# Reading a nanobody interface on an AIG2-like protein

Our target is a gamma-glutamylcyclotransferase AIG2-like domain-containing protein from a flowering plant, or possibly one domain of it. The site is mostly helical, with contributions from loops and strands, and our binder is a 126-residue nanobody.

Here is the target: MCVFIYGAERSARSTFPDLLNFRVARLNGFRRVFAHVAPIFFERGIARPETKEISSLSVEPCDGENLIVTVFEIGKSEIPAFIERELEFRFLAVVTETLEGKPFENPAVLCGRYSDEEFFQIRCKGSKEVYFQSYGRYNIDKIWRDDILPCRAYLRHCVLAAKNLGSAAYDNFLDHTFLGDRKTTIREYLSTTGAGIMEEEPPESLKSRYGG

And here is the starting design: EVQLVESGGGVVQPGGSLRLSCAASGFTFSGNSMYWYRQAAGIERELIASITVNGIAAYVDSVKGRFTISRDNSENTMYLQMNSLRAEDTGLYYCAKPDLKPSPLSDPSYRRTEVWGQGTLVTVSS

Structure prediction before any mutation:
Amino acid sequence: MCVFIYGAERSARSTFPDLLNFRVARLNGFRRVFAHVAPIFFERGIARPETKEISSLSVEPCDGENLIVTVFEIGKSEIPAFIERELEFRFLAVVTETLEGKPFENPAVLCGRYSDEEFFQIRCKGSKEVYFQSYGRYNIDKIWRDDILPCRAYLRHCVLAAKNLGSAAYDNFLDHTFLGDRKTTIREYLSTTGAGIMEEEPPESLKSRYGG
Amino acid sequence: EVQLVESGGGVVQPGGSLRLSCAASGFTFSGNSMYWYRQAAGIERELIASITVNGIAAYVDSVKGRFTISRDNSENTMYLQMNSLRAEDTGLYYCAKPDLKPSPLSDPSYRRTEVWGQGTLVTVSS
Repeated sequence: MCVFIYGAERSARSTFPDLLNFRVARLNGFRRVFAHVAPIFFERGIARPETKEISSLSVEPCDGENLIVTVFEIGKSEIPAFIERELEFRFLAVVTETLEGKPFENPAVLCGRYSDEEFFQIRCKGSKEVYFQSYGRYNIDKIWRDDILPCRAYLRHCVLAAKNLGSAAYDNFLDHTFLGDRKTTIREYLSTTGAGIMEEEPPESLKSRYGG
Repeated sequence: EVQLVESGGGVVQPGGSLRLSCAASGFTFSGNSMYWYRQAAGIERELIASITVNGIAAYVDSVKGRFTISRDNSENTMYLQMNSLRAEDTGLYYCAKPDLKPSPLSDPSYRRTEVWGQGTLVTVSS
């Protein structure tokens, strides 16, 4: 059982066409933060290093916060591919609940914030060469940072995906998702320094991937 | 079909310069990062330089300051300018591009494979 922090059903089905039991759920005790430096944004040309608009989402524990997320199931044969895709994250077992507060019986896997030190030692096996092949080739020296801003095309995609799930998910995304300072909500950001992001179309070749 | 064809290799004295070219076809060149690898005899291929879609270059320490990667999207061609060549730079030089699988679910994460050219030989000898 997998938890998606921004609720893009089309994204989930594109990756796992045979996924089962896709549903909206509540996850208590976590917040979303735009603190992950994603190499794919540099590869796709949508990162803006000059303005530090380079980040994607993760989640981290935070008492008093709650997230509206999506949950689905994949076959055992797809688990190795899932793990390979999510190597940058810490895998957490969590219990989600219905929006009415009824716990689901089976735990789910959540991809949460990790550590640059642990990632280098454990996932790169202490090898600078392995790190260069995935991150150094984009001049990325840290993958977890608190001084960065959302990648614009990705933020727009996440907001649209949450909106497609309904007003509760949309408001939850805007109000329980934060910049690296963990104080500025996405609602506040989009009305201030992030104004105009929702009106920027992604590059033509990427419209289907970043269209919500 | 994807084709990557390296050229510009040759024999040069230490301290000399060479310019390698990679002519690309069969894919949208401007939409892909491009890479240079080298392989010395008896050693695994080493990624030495990369250039992103937006022209951002990165280098391993051993070539930084001596080599310059560039691209010309109008000619579907990537270049490697190699200056201050050393005997240790002798090897077969390959261009490469990513063959990334789409992963909307794990959009920040991806699985990397690459497509390679045939290589061009650089020999640095006195």

Numbering runs sequentially along each chain, without an antibody scheme. On the target, Phe132, Arg137, Tyr138 and Asn139 form a patch met by the nanobody's framework and its binding loops, the CDRs. Target Glu43 meets CDR1 and CDR3, and CDR3 also reaches target Ile40, Arg85 and Glu86.

Nothing here is measured; every structure and outcome is computed. We compare each mutant with the working design, meaning the best one so far.

## 1. N54L and L105H

The N54L/L105H mutant, set against the starting design, is predicted to bind about equally well. In CDR2, Leu54 picks up target Pro49. In CDR3, Leu105 rests against target Phe4, whereas histidine only grazes it. A gain may offset a loss, or neither may matter much. We stay with the starting design.

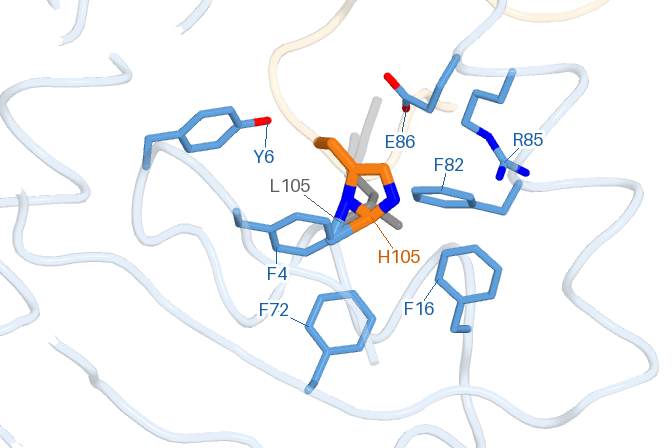
Here is L105H, with the old side chain gray, the new one orange, and target residues including Phe4, Tyr6 and Phe82 blue. Throughout, dashed lines are the polar contacts of just the one model drawn; the text follows the consensus of the predictions, so the two can differ.

## 2. A57K and P102D

What A57K and P102D produce is tighter predicted binding. CDR2 position 57 hydrogen-bonds to target Asn139 through its backbone, so lysine keeps that bond. CDR3 position 102 hardly meets the target either way. Elsewhere, binder Ile56 gains packing against target Asn139, while binder Leu100 loses target Glu43. These contacts offer no clear explanation, and we carry both mutations forward.

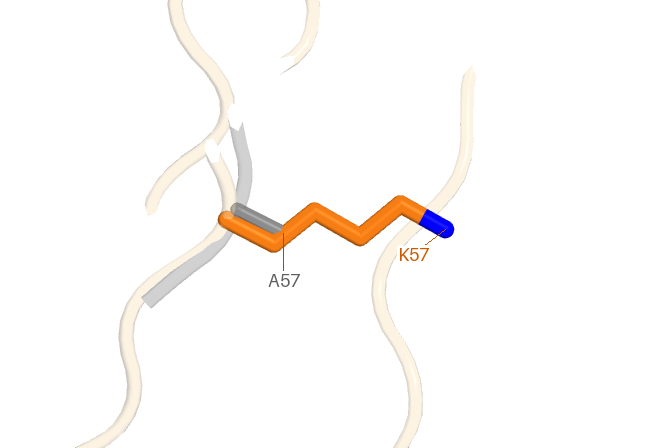
We see A57K, with no target residue close enough to draw.

## 3. S33D and L105V

Note that S33D with L105V is expected to weaken the complex greatly. In CDR1, Ser33 hydrogen-bonds to the backbone of target Glu43; aspartate loses that bond and may be repelled by the glutamate. Binder Val105 gives up leucine's contacts, including target Phe4, Phe16 and Phe72, and the whole pose shifts. Either mutation could be responsible, and we keep neither.

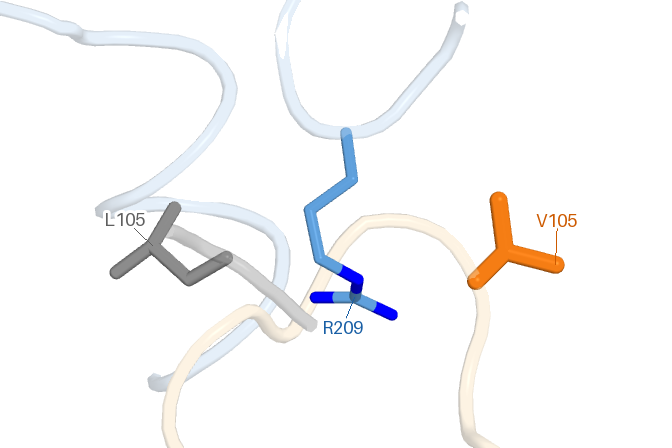
This is L105V near target Arg209, with the old binder laid onto the new pose.

## 4. D107E and P108S

Against the working design, the D107E/P108S mutant is a stronger predicted binder. In CDR3, the longer Glu107 retains aspartate's salt bridge to target Arg209, loses the one to Arg44, and adds packing against Ile40 and Tyr154. Binder Ser108 keeps target His36 and trades Ala38 for Phe89. Extra reach or a freer backbone may help the loop settle. Both mutations join the working design.

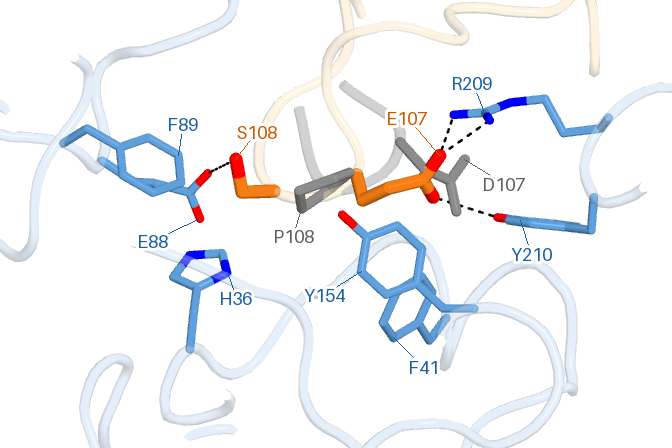
D107E and P108S appear among target His36, Phe41, Phe89, Tyr154 and Arg209.

## 5. N54Q and R112K

What N54Q and R112K give us is weaker predicted binding. Binder Gln54 actually gains a hydrogen bond, to the backbone of target Ala47. In CDR3, Lys112 still bonds to target Tyr138, but lacks arginine's packing against Arg137 and its bond to the Gln133 backbone. Arginine's broad, flat tip may be what is missing, though the pair cannot establish that. We leave both behind.

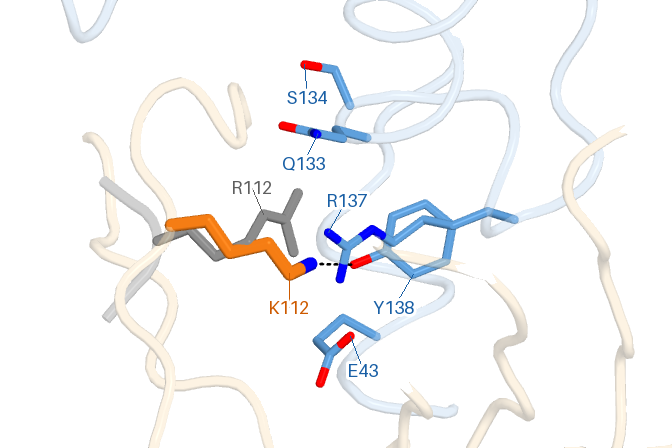
R112K is shown with target Glu43, Gln133, Arg137 and Tyr138.

## 6. A58K and R112Q

We should expect A58K with R112Q to weaken the complex severely. In the working design, Ala58 of CDR2 lies against target Phe132 and Arg137, and binder Arg112 also engages that arginine. The mutant cannot be placed reliably, so we have no new contacts to read. Lysine might crowd this patch or repel its arginine, but that is conjecture. We discard the pair.

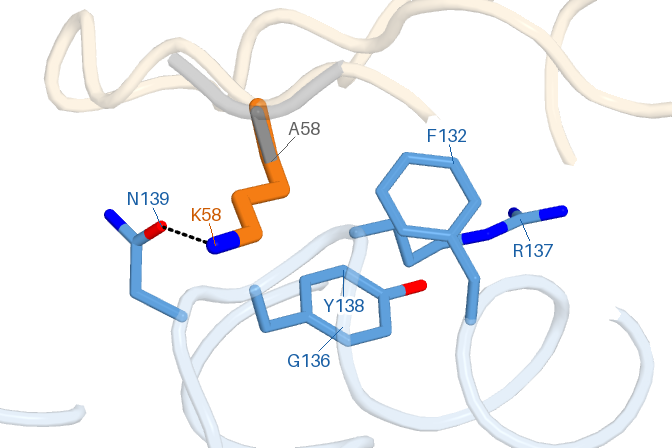
Here A58K appears with target Phe132, Gly136, Arg137 and Asn139.

## 7. V53E

The V53E mutant is modelled as a far weaker binder than the working design. Both side chains touch target Gly45 from CDR2, and the losses appear elsewhere: binder Tyr35, Thr52 and Ala58 lose contacts with target Glu43, Tyr138 and Phe132, respectively. Plausibly, a negative charge near target Glu43 unsettles the surrounding interface. Valine stays.

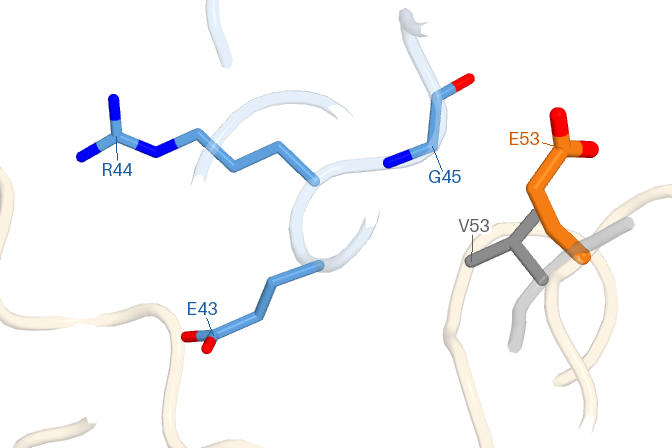
We see V53E beside target Glu43, Arg44 and Gly45.

## 8. A58Q and L105Q

What A58Q and L105Q bring is much weaker computed binding. Binder Gln58 touches more of the target than alanine does and hydrogen-bonds to Asn139, but binder Lys57 loses its backbone bond to that same residue. Binder position 105 turns polar and exchanges target Ile5 for Phe4. Added contacts need not mean a better fit, and we adopt neither mutation.

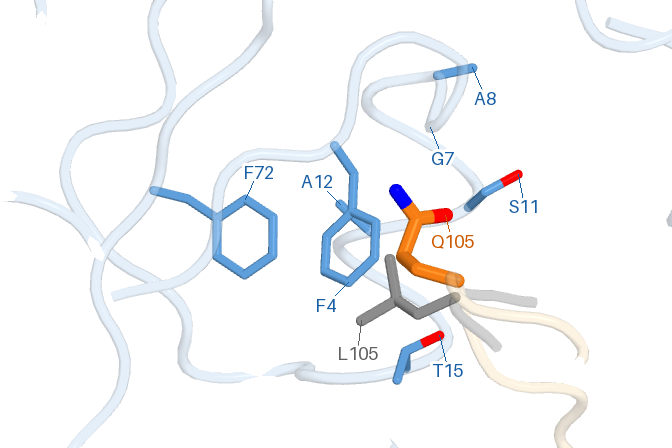
L105Q is drawn among target Phe4, Ala12, Thr15 and Phe72.

## 9. Y35R

Notice that Y35R is expected to weaken the complex sharply. Tyr35 in CDR1 hydrogen-bonds to target Glu43, Arg137 and Tyr138. Arginine loses those bonds and puts a positive charge beside target Arg137, which also loses its bond to binder Tyr37. This spot appears to suit a neutral ring with a hydroxyl that can both donate and accept hydrogen bonds. We retain tyrosine.

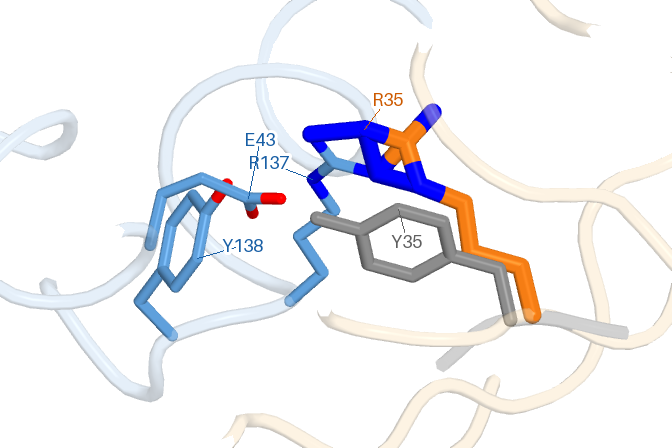
This view shows Y35R with target Glu43, Arg137 and Tyr138.

## 10. A58R

Compared with the working design, the A58R mutant is a far weaker predicted binder. Arginine keeps alanine's packing partners and adds bonds to target Gly136 and Asn139. Yet, as with glutamine here, binder Lys57 loses its backbone bond to target Asn139. Now position 58 is tested alone, and we can infer that a long side chain disturbs the close approach of CDR2. Alanine stays.

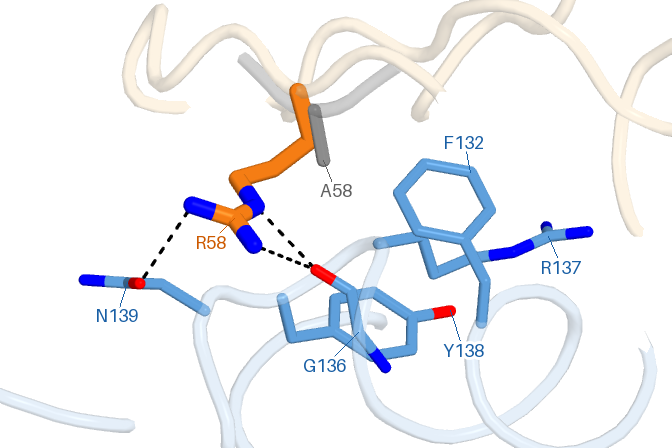
A58R appears beside target Phe132, Gly136, Arg137 and Asn139.

## 11. P98A

What P98A produces, in the model, is tighter binding. At the base of CDR3, proline presses against target Glu43, while alanine scarcely reaches it. Elsewhere, binder Ser50 and Leu105 gain packing against target Arg137 and Phe72, respectively, although other CDR3 contacts lapse. The benefit may be indirect, with the loop adjusting once proline's ring is gone. P98A enters the working design.

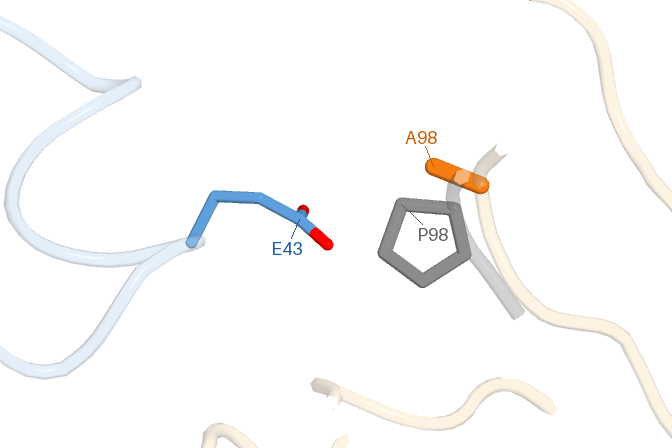
Here is P98A next to target Glu43.

## 12. T52M and R111M

T52M with R111M is expected to weaken the complex. In CDR3, Met111 removes a positive charge near target Arg85, which sounds helpful. In CDR2, Met52 still meets target Tyr138, but binder Asn54 loses target Gly45 and binder Ile56 loses target Phe42. The larger methionine may displace its neighbors, though we cannot separate the two mutations. Neither is kept.

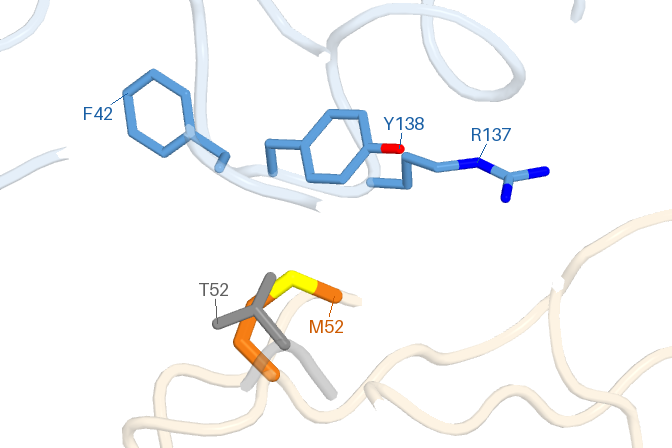
We see T52M with target Phe42, Arg137 and Tyr138.

## 13. V53P and S108P

The V53P/S108P mutant is computed to bind far more weakly than the working design. Binder Pro53 keeps valine's contacts with target Arg44 and Gly45, while its neighbor Asn54 switches hydrogen-bond partners. Binder Pro108 largely loses serine's contact with target Glu88. Such modest changes hardly explain so large a drop; backbone restriction by either proline might. We set both aside.

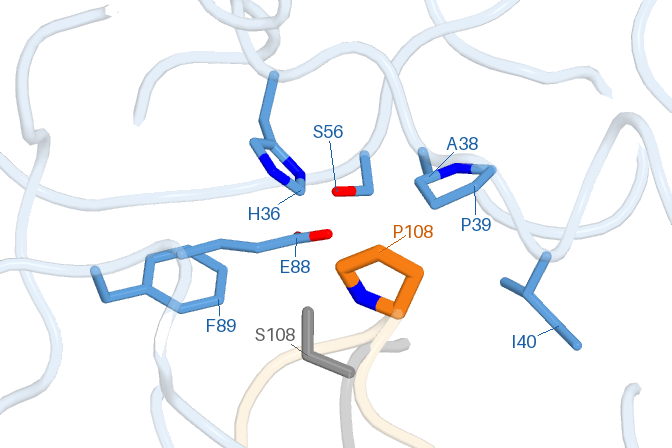
S108P is shown among target His36, Ile40, Glu88 and Phe89.

## 14. Y59L

What Y59L yields is essentially unaltered predicted binding. Tyrosine and leucine alike only brush target Phe132 from this CDR2 position, so there seems to be little to gain or lose. Compare binder position 58 next door: neighbors in sequence can have very different tolerances. The working design keeps tyrosine.

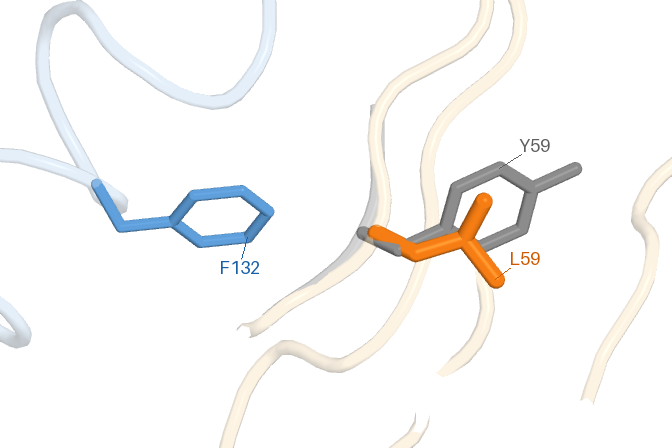
This is Y59L near target Phe132.

## 15. A58G and D102G

Note that A58G with D102G is predicted to loosen the complex. Without alanine's methyl group, binder position 58 only skims target Phe132 and Arg137. Binder position 102 goes from marginal contact to nothing consistent. Lost packing is a plausible cause, but two glycines may also make the loops costlier to order. We take neither forward.

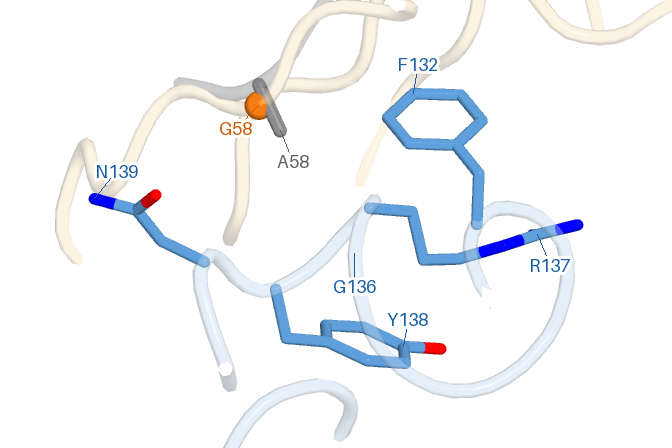
A58G is drawn with target Phe132, Gly136 and Arg137.

## 16. E107Q

The E107Q mutant, set against the working design, is a roughly equivalent predicted binder. Glutamine loses the salt bridge to target Arg209 and some packing, yet still lies against target Phe41, Ser56 and Tyr154 and bonds to Tyr210. So the negative charge appears dispensable, however persuasive a salt bridge looks. Glutamate remains in place.

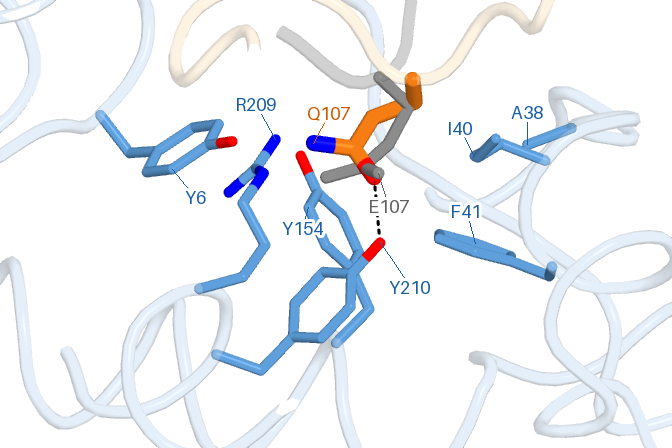
Here E107Q sits among target Phe41, Tyr154, Arg209 and Tyr210.

## 17. L105M and E107F

What L105M and E107F produce is little change in predicted binding. Binder Met105 loses leucine's packing against target Ala12 and Phe72. Binder Phe107 leaves glutamate's partners for target Phe82 and Glu86. New aromatic packing may compensate for the losses, suggesting that this part of CDR3 has more than one workable arrangement. The working design is unchanged.

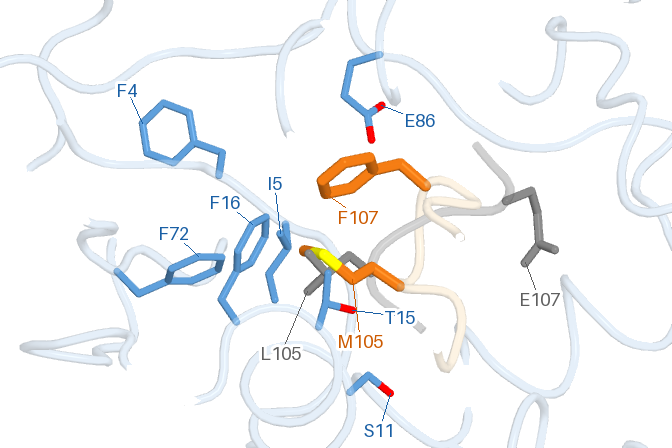
E107F and L105M appear with target Thr15, Phe16, Phe72 and Glu86, with the old binder laid onto the new pose.

## 18. S50I and S103N

We should expect S50I with S103N to weaken the complex. In CDR2, Ser50 hydrogen-bonds to the backbone of target Arg137; isoleucine packs there but has no hydroxyl to offer. In CDR3, Asn103 gains bonds to target Thr15 and Arg209, while binder Ser109 loses its bond to target Glu86. The losses may outweigh the gains, with the blame unresolved. We keep both original serines.

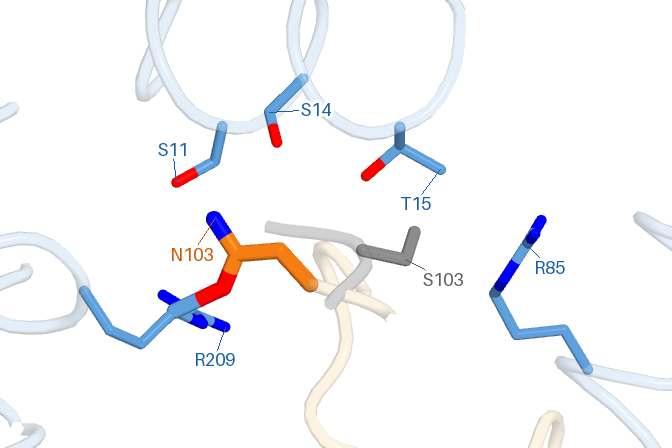
We see S103N with target Ser14, Thr15, Arg85 and Arg209.

## What this target wants from a binder

The best design overall is mutant 11, carrying A57K, P98A, P102D, D107E and P108S. It is predicted to bind far better than the start, and its interface is modelled with confidence.

Here is its sequence: EVQLVESGGGVVQPGGSLRLSCAASGFTFSGNSMYWYRQAAGIERELIASITVNGIKAYVDSVKGRFTISRDNSENTMYLQMNSLRAEDTGLYYCAKADLKDSPLSESSYRRTEVWGQGTLVTVSS

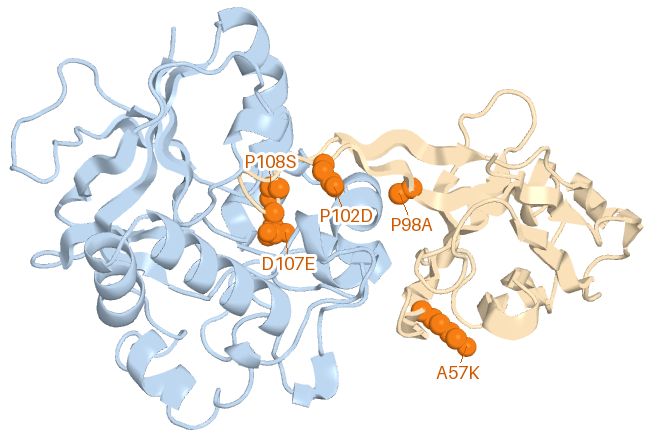
The whole final complex has the target in pale blue, the binder in pale orange, and side chains that differ from the start as orange spheres.

The predictions favor a close fit around target Glu43 and the stretch from Phe132 to Asn139. On the binder, the clearest preferences are a hydrogen-bonding tyrosine at 35, a small alanine at 58, and uncharged valine over glutamate at 53. Paired mutations suggest, less firmly, keeping the small hydroxyl-bearing Ser33, Ser50 and Thr52, along with Arg112. Binder Leu47 and Val60 cover target Phe132, and binder Glu114 pairs with target Arg137, though these three go untested.

The middle of CDR3 appears more forgiving. Binder position 107 accepts glutamate or glutamine, and the favored loop has shed prolines at 98, 102 and 108, although only P98A is tested alone.

What the predictions disfavor is a long side chain at binder position 58, arginine at 35 beside target Arg137, and new acidic residues at 33 or 53 near target Glu43, with the case at 33 less certain. They also caution against adding side-chain contacts at the cost of the backbone bond from binder position 57 to target Asn139.